# Design review: an antibody Fv against ribosomal protein bS20

The target was bacterial bS20, a helical, basic protein of the small ribosomal subunit. The site lay on its helices, where a hydrophobic patch is bordered by polar and charged side chains.

Target sequence: MARHKSTEKRDRQSQKKRLSNRSVKSKIRTLTKHVIEALEKGDTETARKALAGAVPAIDKAGGKGIFHKKTASRKVSRLVRKVTAVKT

Starting Fv: VH: EVKLVESGGGLVQPGGSLRLACATSGFTFSDYYMSWVRQPPGKALEWLGFIRSKDDGETTEYSASVKGRFTISRDNSQSSLYLQMNTLRAEDSATYYCARGLGYGGHFLDYWGQGTLVTVSA VL: DIVMTQSPSSLAVSAGEKVTMNCKSSQSLLENKEKPRRLAWYQQKPGQSPKLLIYWLIVQASGVPDRFTGSGSGTDFALTISSVQAEDLAVYYCKQSGDKHTFGGGTKLEIK

Here is the predicted structure of the unmutated complex.
């Protein structure tokens, strides 16, 4: 069973998807970190620009099921709140 | 490139019906919520309703102004969105836009068509 | 239903001036205590379709110049253009999508 040609194809495709999902999550962590680092430096303009990159990535990951859609929405909401809380 | 093109607008008598279409290309249509928005000449934008993505069950929501008279549907195999308008009134005269919903919940309309004009006149 | 009220209905400014236009919701747009911001701004230039300008209250859409910034909380929101350009001649609409979707009445910006 496990050695059947169609089973091997599904296994290869499943592994490729898992690696791709990890890559997307890693990218989102990096983009999120850029927002947080800018806020820690008090650089609200850099934080706002970094947010403009991070939000589309998080939204896309939610739409593709990499995150649950509500989790993706919560991640964006929390980032937006952090950026809006800083006085300019 | 993302494209949305509305069609099916025209002149119709009060009480009549009209079916609008929105042909789309340049994205995976079934993954997106899609909205209809109208604008009477010289007036503000009005959201009419949306239809959810395939994965979210393709269910619809409507504004109070059109609920019960208008029906939104989609054909994912043809990447097309539709608006069936029944019991039309003079106040339904407007340019009708289709728009793509960005992200979870389709809350933000990132691409718009050029619009199609509907005139309801006796 | 959430009513969105924009002010002023119109204004005219010289190029290079700073502009702030306001949008007020009839109910708080908070999703929970962590305050998700389901407010957007759309720009509609004469004879054109609307264009998404700002979403999630503060996030600039792709290709939107840095001079456009969104702000606000709860029920009071603003769009600021730090140095108005001639091409910013448009009607600006806010929209909430926390409960269905509702546009404001628009603010028409003219350049003297």
């Amino acid at each position: 069973m496990a050695r059947h040609k169609s089973t091997e194809k599904r296994d290869r495709q499943s592994q490729k998807k898992r690696l791709s999902n990890r890559s997307v999550k890693s990218k989102i962590r990096t983009l999120t970190k850029h927002v947080i680092e800018a806020l820690e430096k008090g650089d609200t303009e850099t934080a706002r620009k970094a947010l403009a990159g991070a939000v589309p990535a998080i939204d896309k990951a939610g739409g593709k099921g990499i995150f649950h859609k509500k989790t993706a929405s919560r991640k964006v909401s929390r980032l937006v709140r952090k950026v809006t809380a800083v006085k300019t | 490139e993302v494209k949305l093109v509305e069609s099916g607008g025209g002149l119709v008598q009060p009480g009549g019906s009209l079916r609008l279409a929105c042909a789309t290309s340049g994205f995976t249509f079934s993954d997106y919520y899609m909205s209809w928005v109208r604008q009477p000449p010289g007036k503000a934008l009005e959201w009419l309703g949306f239809i959810r993505s395939k994965d979210d069950g393709e269910t619809t929501e409507y504004s109070a102004s059109v609920k019960g008279r208008f029906t939104i549907s989609r054909d994912n195999s043809q990447s097309s969105l539709y608006l069936q308008m029944n019991t039309l009134r003079a106040e339904d005269s407007a340019t009708y836009y289709c728009a793509r919903g960005l992200g979870y919940g389709g809350h933000f309309l990132d691409y718009w068509g050029q619009g199609t004009l509907v005139t309801v006149s006796a | 239903d959430i009513v969105m009220t924009q002010s002023p209905s119109s204004l005219a400014v010289s190029a290079g001036e700073k502009v702030t236009m306001n949008c007020k919701s009839s109910q708080s747009l908070l999703e929970n205590k962590e305050k998700p911001r389901r407010l957007a701004w759309y720009q509609q230039k004469p004879g054109q379709s609307p264009k998404l300008l700002i979403y999630w209250l503060i996030v600039q859409a792709s290709g939107v110049p840095d001079r456009f910034t969104g702000s606000g909380s709860g029920t009071d929101f603003a769009l600021t253009i730090s140095s108005v350009q001639a091409e910013d001649l448009a009607v600006y609409y806010c929209k909430q999508s926390g409960d269905k979707h509702t546009f404001g009445g628009g603010t028409k910006l003219e350049i003297k």

Nothing was measured in the laboratory: all structures and outcomes here were computed. Residues are numbered sequentially along each chain, without an antibody numbering scheme.

In the starting model, light-chain Y55, W56, I58 and V59, in and beside CDR-L2, covered a patch that included target L51, V55, V76, V80 and V83. In CDR-L1, light-chain R37 lay against target V80 and light-chain R38 hydrogen-bonded to target S73. Heavy-chain D56 and Y104 both met target K69, while in the framework light-chain D66 and T69 met target K49 and R48, respectively. Each mutant was compared with the parent sequence, meaning the best design at that point.

## 1. Light-chain V59A

Introduced into the binder, light-chain V59A gave a predicted affinity that was severely compromised. This CDR-L2 valine had rested against target L51, A52 and V55. The mutant could not be placed reliably on the target, but alanine's lone methyl group probably left that hydrophobic surface poorly filled. The valine was retained.

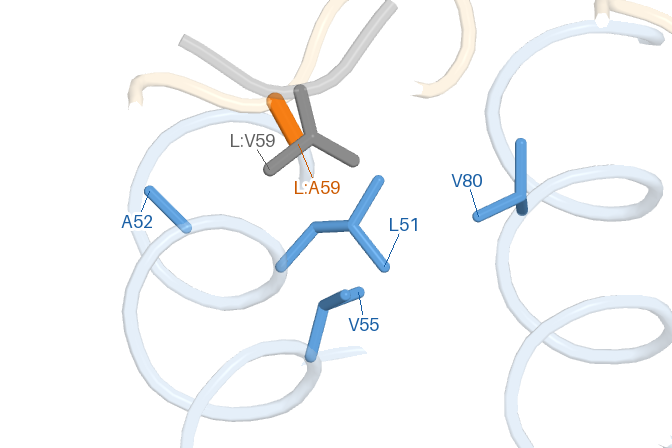
Light-chain V59A beside target L51, A52, V55 and V80, with the old side chain in gray, the new one in orange and target residues in blue. Throughout, dashed lines are the polar contacts of just the one model drawn; some don't hold up in repeat predictions, and the text doesn't count them.

## 2. Light-chain R38M and Y55I

As long as light-chain R38M and Y55I were included, the binder was expected to underperform the parent sequence. The arginine's hydrogen bond to target S73 and the framework tyrosine's packing against target V55 both dwindled to glancing contacts. Light-chain W56 also left target S77 for target V55 and D59. That rearrangement may have contributed, but neither substitution could be blamed individually, and neither was kept.

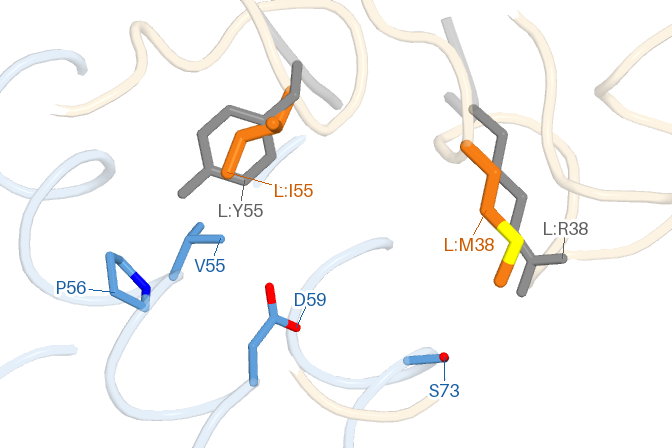
Light-chain Y55I and R38M with target V55, P56, D59 and S73.

## 3. Heavy-chain D56Q and Y104H

The complex formed by the target and the binder bearing heavy-chain D56Q and Y104H was predicted to be looser than with the parent sequence. In CDR-H2, neutral glutamine still touched target K69 but could not replace the aspartate's salt bridge. In CDR-H3, histidine reached only target K69, where tyrosine had also covered K70 and S73. Some light-chain contacts changed too. Lost charge pairing or lost packing could have explained the result, and the pair was dropped.

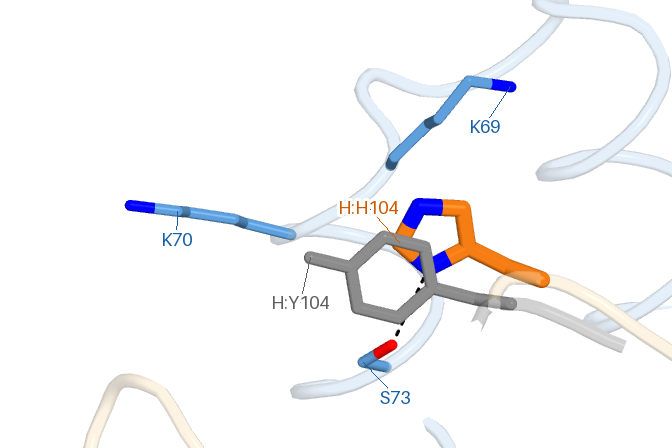
Heavy-chain Y104H with target K69, K70 and S73.

## 4. Heavy-chain D56P and light-chain Y55I

The modelled effect of heavy-chain D56P and light-chain Y55I on binding, judged against the parent sequence, was a large reduction. The substitutions removed the acid paired with target K69 and the ring lying against target V55. No dependable structure emerged to show new contacts. Proline restricts the backbone and may also have distorted CDR-H2. The parent sequence stood.

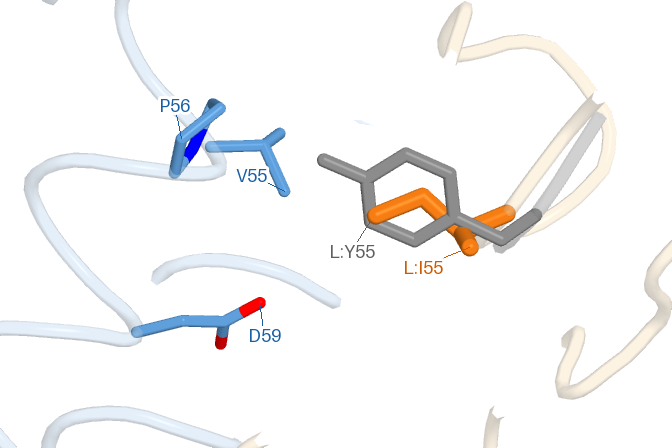
Light-chain Y55I with target V55, P56 and D59.

## 5. Heavy-chain Y104H

The heavy-chain Y104H variant of the binder roughly kept its predicted affinity. Histidine again held on to target K69 while giving up the tyrosine's contacts with target K70 and S73, so those appeared dispensable. By inference, the decline in mutant 3 came mainly from heavy-chain D56Q and its missing salt bridge. The histidine was not adopted.

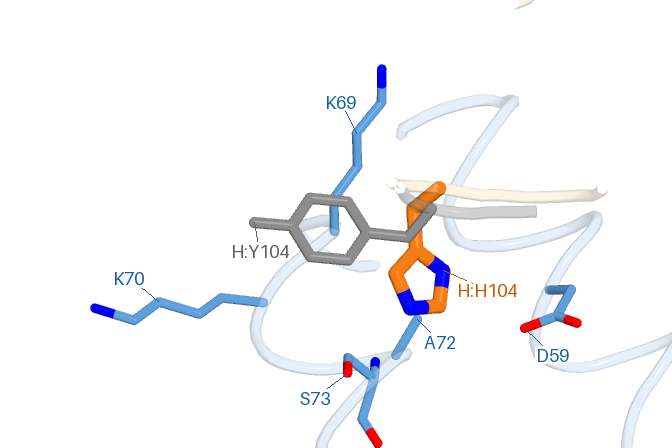
Heavy-chain Y104H with target D59, K69, K70, A72 and S73.

## 6. Light-chain P36T and I58Q

Introduced together, light-chain P36T and I58Q gave a computed affinity that was badly compromised. The CDR-L1 proline had only grazed target S77, whereas the CDR-L2 isoleucine had nestled among target L51, V80, V83 and T84. The mutant's position on the target was uncertain. A polar amide in that largely hydrophobic pocket seemed the likelier cause, though it was not tested alone. Both substitutions were discarded.

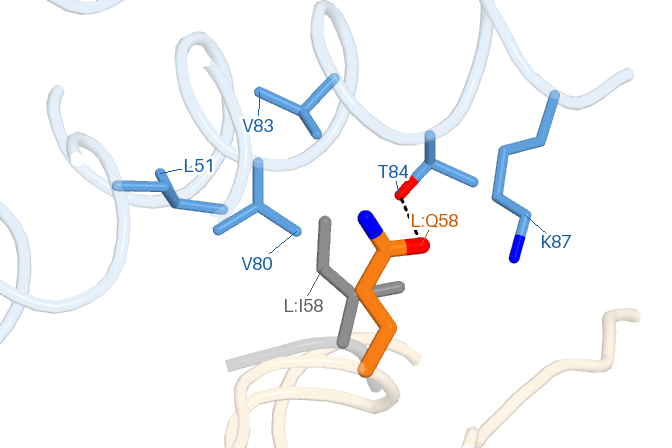
Light-chain I58Q with target L51, V80, V83, T84 and K87.

## 7. Light-chain K33E and P36E

With light-chain K33E and P36E included, the binder was predicted to outbind the parent sequence. Direct contacts did not explain this: the lysine had no lasting partner, the proline had only brushed target S77, and neither glutamate engaged the target consistently. A more negative CDR-L1 may have suited the basic target at longer range. Both substitutions entered the parent sequence.

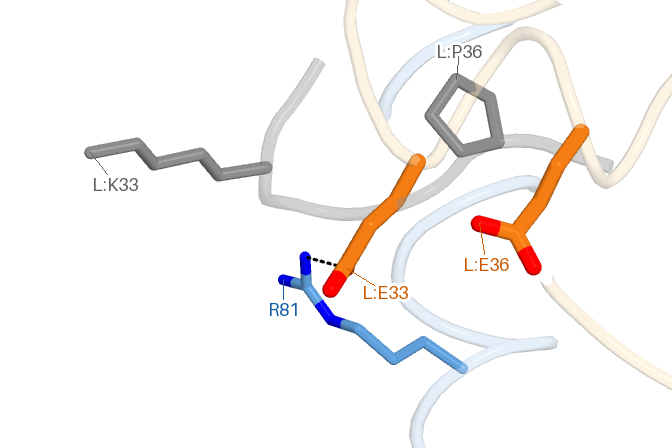
Light-chain K33E and P36E near target R81, with the old binder laid onto the new pose.

## 8. Light-chain W56G and V59F

The complex with the binder bearing light-chain W56G and V59F was modelled as far looser than with the parent sequence. The tryptophan had covered target V76 and S77, and the valine target L51 and V55. No trustworthy arrangement was found for the mutant. Glycine removed a broad packing surface from CDR-L2 and phenylalanine may have crowded the helices, so either could have been responsible. Neither was carried forward.

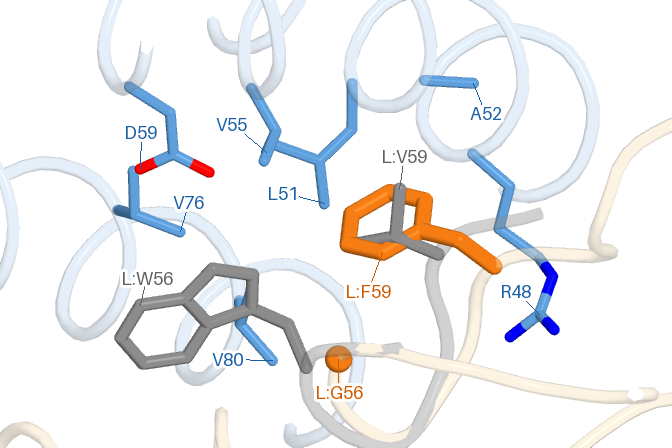
Light-chain V59F and W56G with target residues including L51, V55, V76 and V80.

## 9. Light-chain R37L and I58W

The predicted effect of light-chain R37L and I58W on binding was a steep reduction from the parent sequence. The arginine had lain against target V80 and R81, while the leucine met target S77. Tryptophan kept the isoleucine's hydrophobic partners, reached target R48 and hydrogen-bonded to target T84, but neighbouring light-chain V59 lost target V55. The bulky ring may have unseated CDR-L2 despite its wider reach. The pair was set aside.

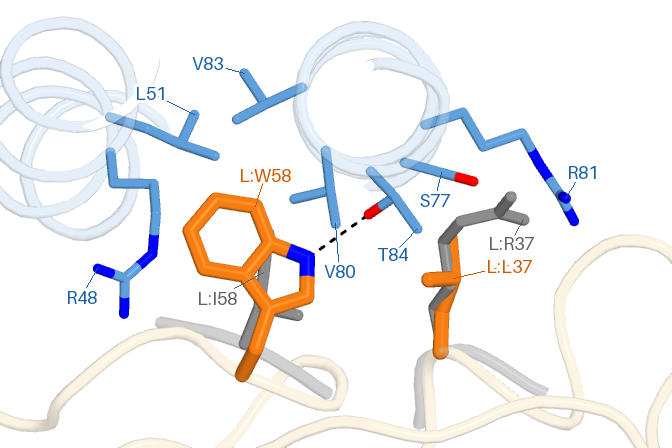
Light-chain I58W and R37L with target R48, L51, S77, V80, R81, V83 and T84.

## 10. Heavy-chain D55P and light-chain R38F

The variant carrying heavy-chain D55P and light-chain R38F kept about the same computed affinity. A marginal CDR-H2 contact with target K69 disappeared, as did the arginine's hydrogen bond to target S73, and neither new residue found a regular partner. Meanwhile, light-chain E34 gained a salt bridge to target R81. The hydrogen bond was apparently either minor or compensated for. The parent sequence was unchanged.

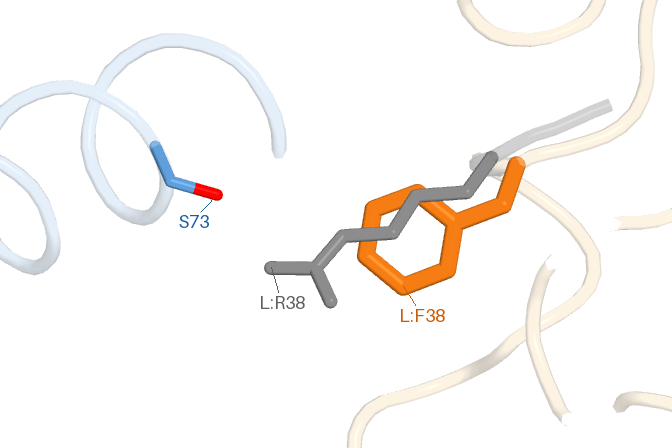
Light-chain R38F with target S73.

## 11. Light-chain R37Y and V59M

Introduced into the binder, light-chain R37Y and V59M gave a much poorer predicted affinity. The arginine had contacted target V80 and R81, and the valine target L51 and V55; the new complex was too uncertain to interpret. Long, flexible methionine may have fitted badly where a compact valine had sat, although the tyrosine could have shared responsibility. Both were rejected.

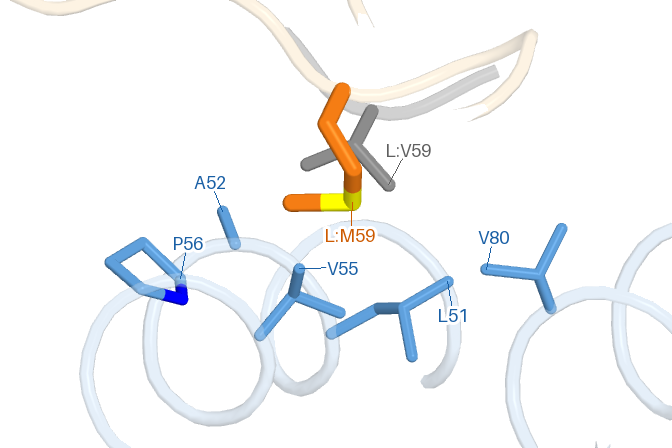
Light-chain V59M with target L51, A52, V55, P56 and V80.

## 12. Light-chain R37L

As long as it carried light-chain R37L, the binder was expected to outbind the parent sequence. Arginine had packed against target V80 at the cost of holding a positive charge near target R81. Leucine preserved the hydrophobic contact and presumably relieved that repulsion. The result also pointed to light-chain I58W as the damaging substitution in mutant 9. Light-chain R37L joined the parent sequence.

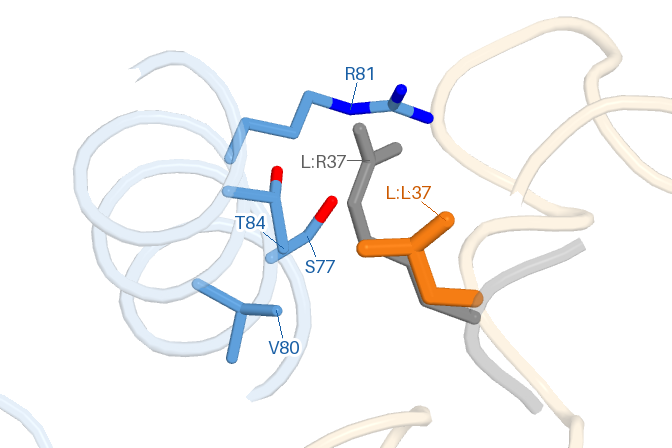
Light-chain R37L with target S77, V80, R81 and T84.

## 13. Heavy-chain D56Y and light-chain V59I

The complex formed with heavy-chain D56Y and light-chain V59I was predicted to be much looser than with the parent sequence. Tyrosine exchanged the salt bridge to target K69 for packing against target G63 and K69 and a hydrogen bond to the backbone of target G62. Isoleucine added target A52 to the valine's partners.

The binder also shifted: CDR-L1 gained polar contacts with target R81 and S73, while light-chain Y55 and W56 and heavy-chain Y104 lost some packing. The missing charge pair, the extra bulk in CDR-L2 or both may have displaced it. Neither substitution was kept.

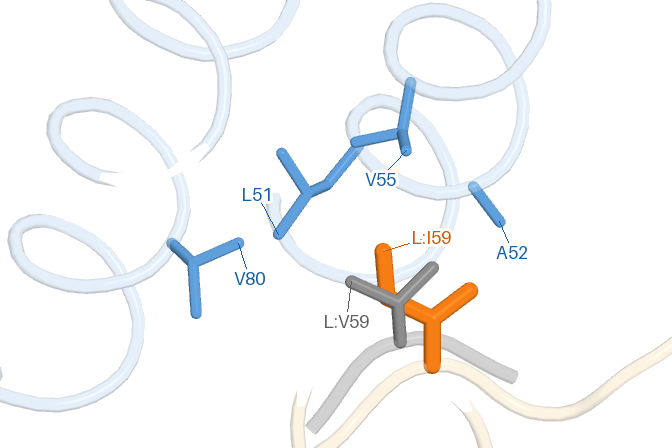
Light-chain V59I with target L51, A52, V55 and V80.

## 14. Heavy-chain S53G and Y104N

The computed effect of heavy-chain S53G and Y104N on binding, judged against the parent sequence, was neutral. In CDR-H2, glycine gave up only a faint contact with target K69. Asparagine left target K70 and S73 for D59 and G62, stayed against target K69 and hydrogen-bonded to its backbone. Gains and losses seemed to balance, and the parent sequence was retained.

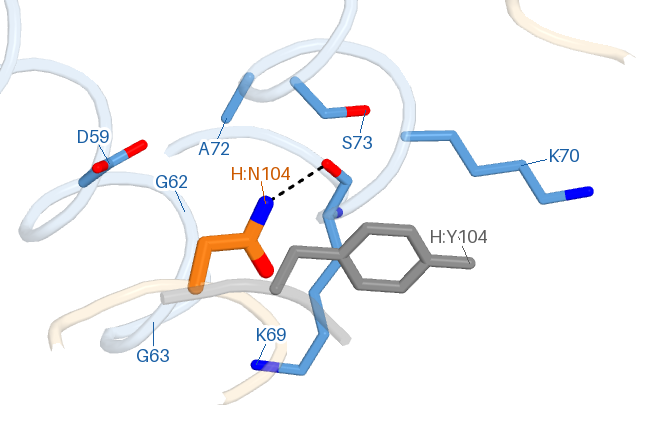
Heavy-chain Y104N with target residues including D59, G62, K69, K70 and S73.

## 15. Light-chain E33Q

The light-chain E33Q variant essentially kept its predicted affinity. The glutamate had made no persistent contact, and glutamine only skimmed target R81. A negative charge here therefore seemed unnecessary, suggesting that mutant 7 had benefited from losing the lysine, from light-chain P36E, or from both. The glutamate stayed.

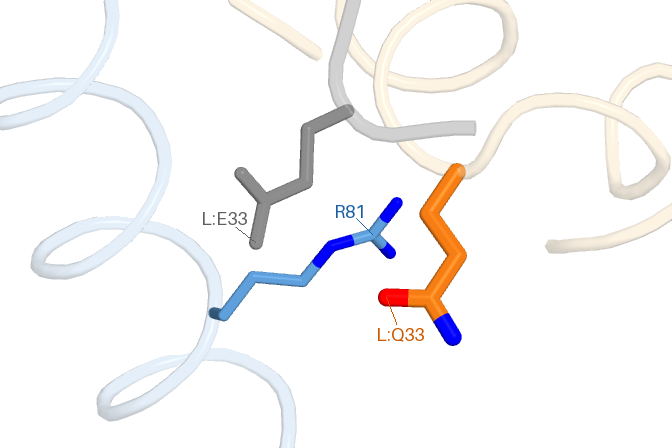
Light-chain E33Q near target R81, with the old binder superimposed on the new pose.

## 16. Heavy-chain G103Y and Y104L

Introduced into CDR-H3, heavy-chain G103Y and Y104L gave a predicted affinity that was improved. Where glycine had made no stable contact, tyrosine lay across target D59, K60, G63 and K64 and hydrogen-bonded to that last lysine. Leucine kept target K69 and S73, released K70, and added D59, G62 and A72. Both new residues hydrogen-bonded through backbone atoms to target D59.

Elsewhere, heavy-chain D31 formed a salt bridge with target K64, and light-chain E33 and E36 engaged target R81, though light-chain W56 lost target S73. The broader footprint plausibly explained the gain, with credit belonging to the pair. Both were carried forward.

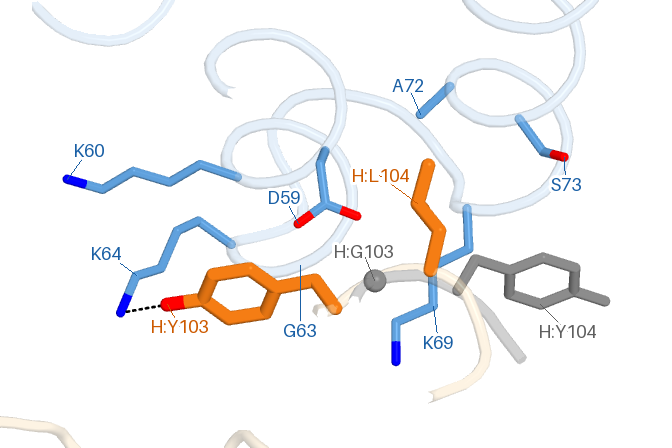
Heavy-chain Y104L and G103Y with target D59, K60, G63, K64, K69, A72 and S73.

## 17. Light-chain Y55S and Q60K

With light-chain Y55S and Q60K included, the binder was expected to track the parent sequence closely. Serine no longer reached target V55. In CDR-L2, lysine just brushed target A52, where glutamine had grazed both R48 and A52, and light-chain W56 lost target S77. The tyrosine's packing thus appeared expendable in this setting. Neither substitution was adopted.

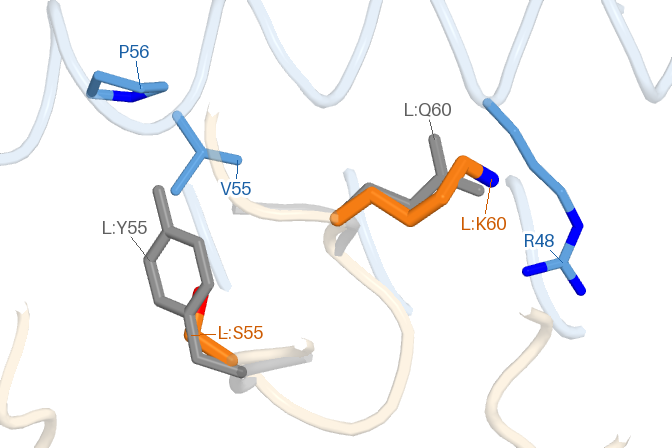
Light-chain Q60K and Y55S with target R48, V55 and P56.

## The best design

Mutant 16 was the best design overall: VH: EVKLVESGGGLVQPGGSLRLACATSGFTFSDYYMSWVRQPPGKALEWLGFIRSKDDGETTEYSASVKGRFTISRDNSQSSLYLQMNTLRAEDSATYYCARGLYLGGHFLDYWGQGTLVTVSA VL: DIVMTQSPSSLAVSAGEKVTMNCKSSQSLLENEEKELRLAWYQQKPGQSPKLLIYWLIVQASGVPDRFTGSGSGTDFALTISSVQAEDLAVYYCKQSGDKHTFGGGTKLEIK

It combined light-chain K33E, P36E and R37L with heavy-chain G103Y and Y104L. Its predicted binding was far better than that of the starting Fv, and its interface was modelled with confidence.

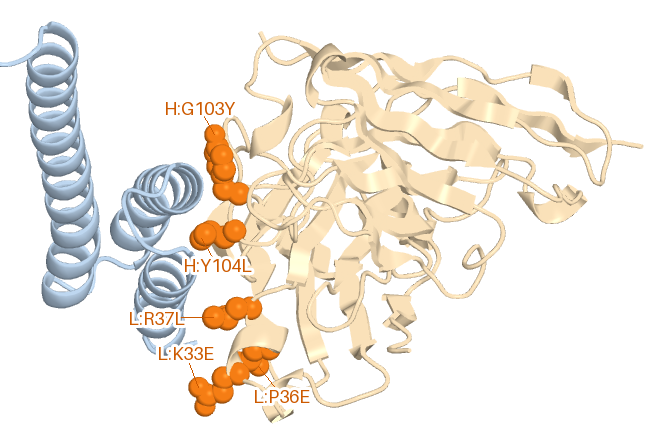
The whole final complex, with the target in pale blue, the binder in pale orange and side chains that differ from the start as orange spheres.

## What this target wants from a binder

The predictions favored a closely fitted hydrophobic center, with light-chain I58 and V59 against target L51, V55, V80 and V83. Every mutant altering either fared far worse, whether the replacement was smaller, larger or polar, although only light-chain V59A was tested alone. Light-chain W56, over target V76 and S77, also looked worth keeping, on the evidence of one paired substitution.

Around that center, the predictions favored charges complementary to the basic target. That meant an aspartate at heavy-chain position 56 for target K69 and, near target R81, a more acidic CDR-L1 with an uncharged, aliphatic leucine at light-chain position 37. In CDR-H3, they favored aromatic heavy-chain Y103 together with L104, covering the surface around target D59, K64 and K69.

Heavy-chain position 104 accepted varied side chains, and light-chain positions 38 and 55 tolerated change in some combinations, though light-chain R38M with Y55I fared worse. The predictions argued chiefly against resizing the CDR-L2 core or making it polar, removing the acid facing target K69, and placing a positive charge beside target R81.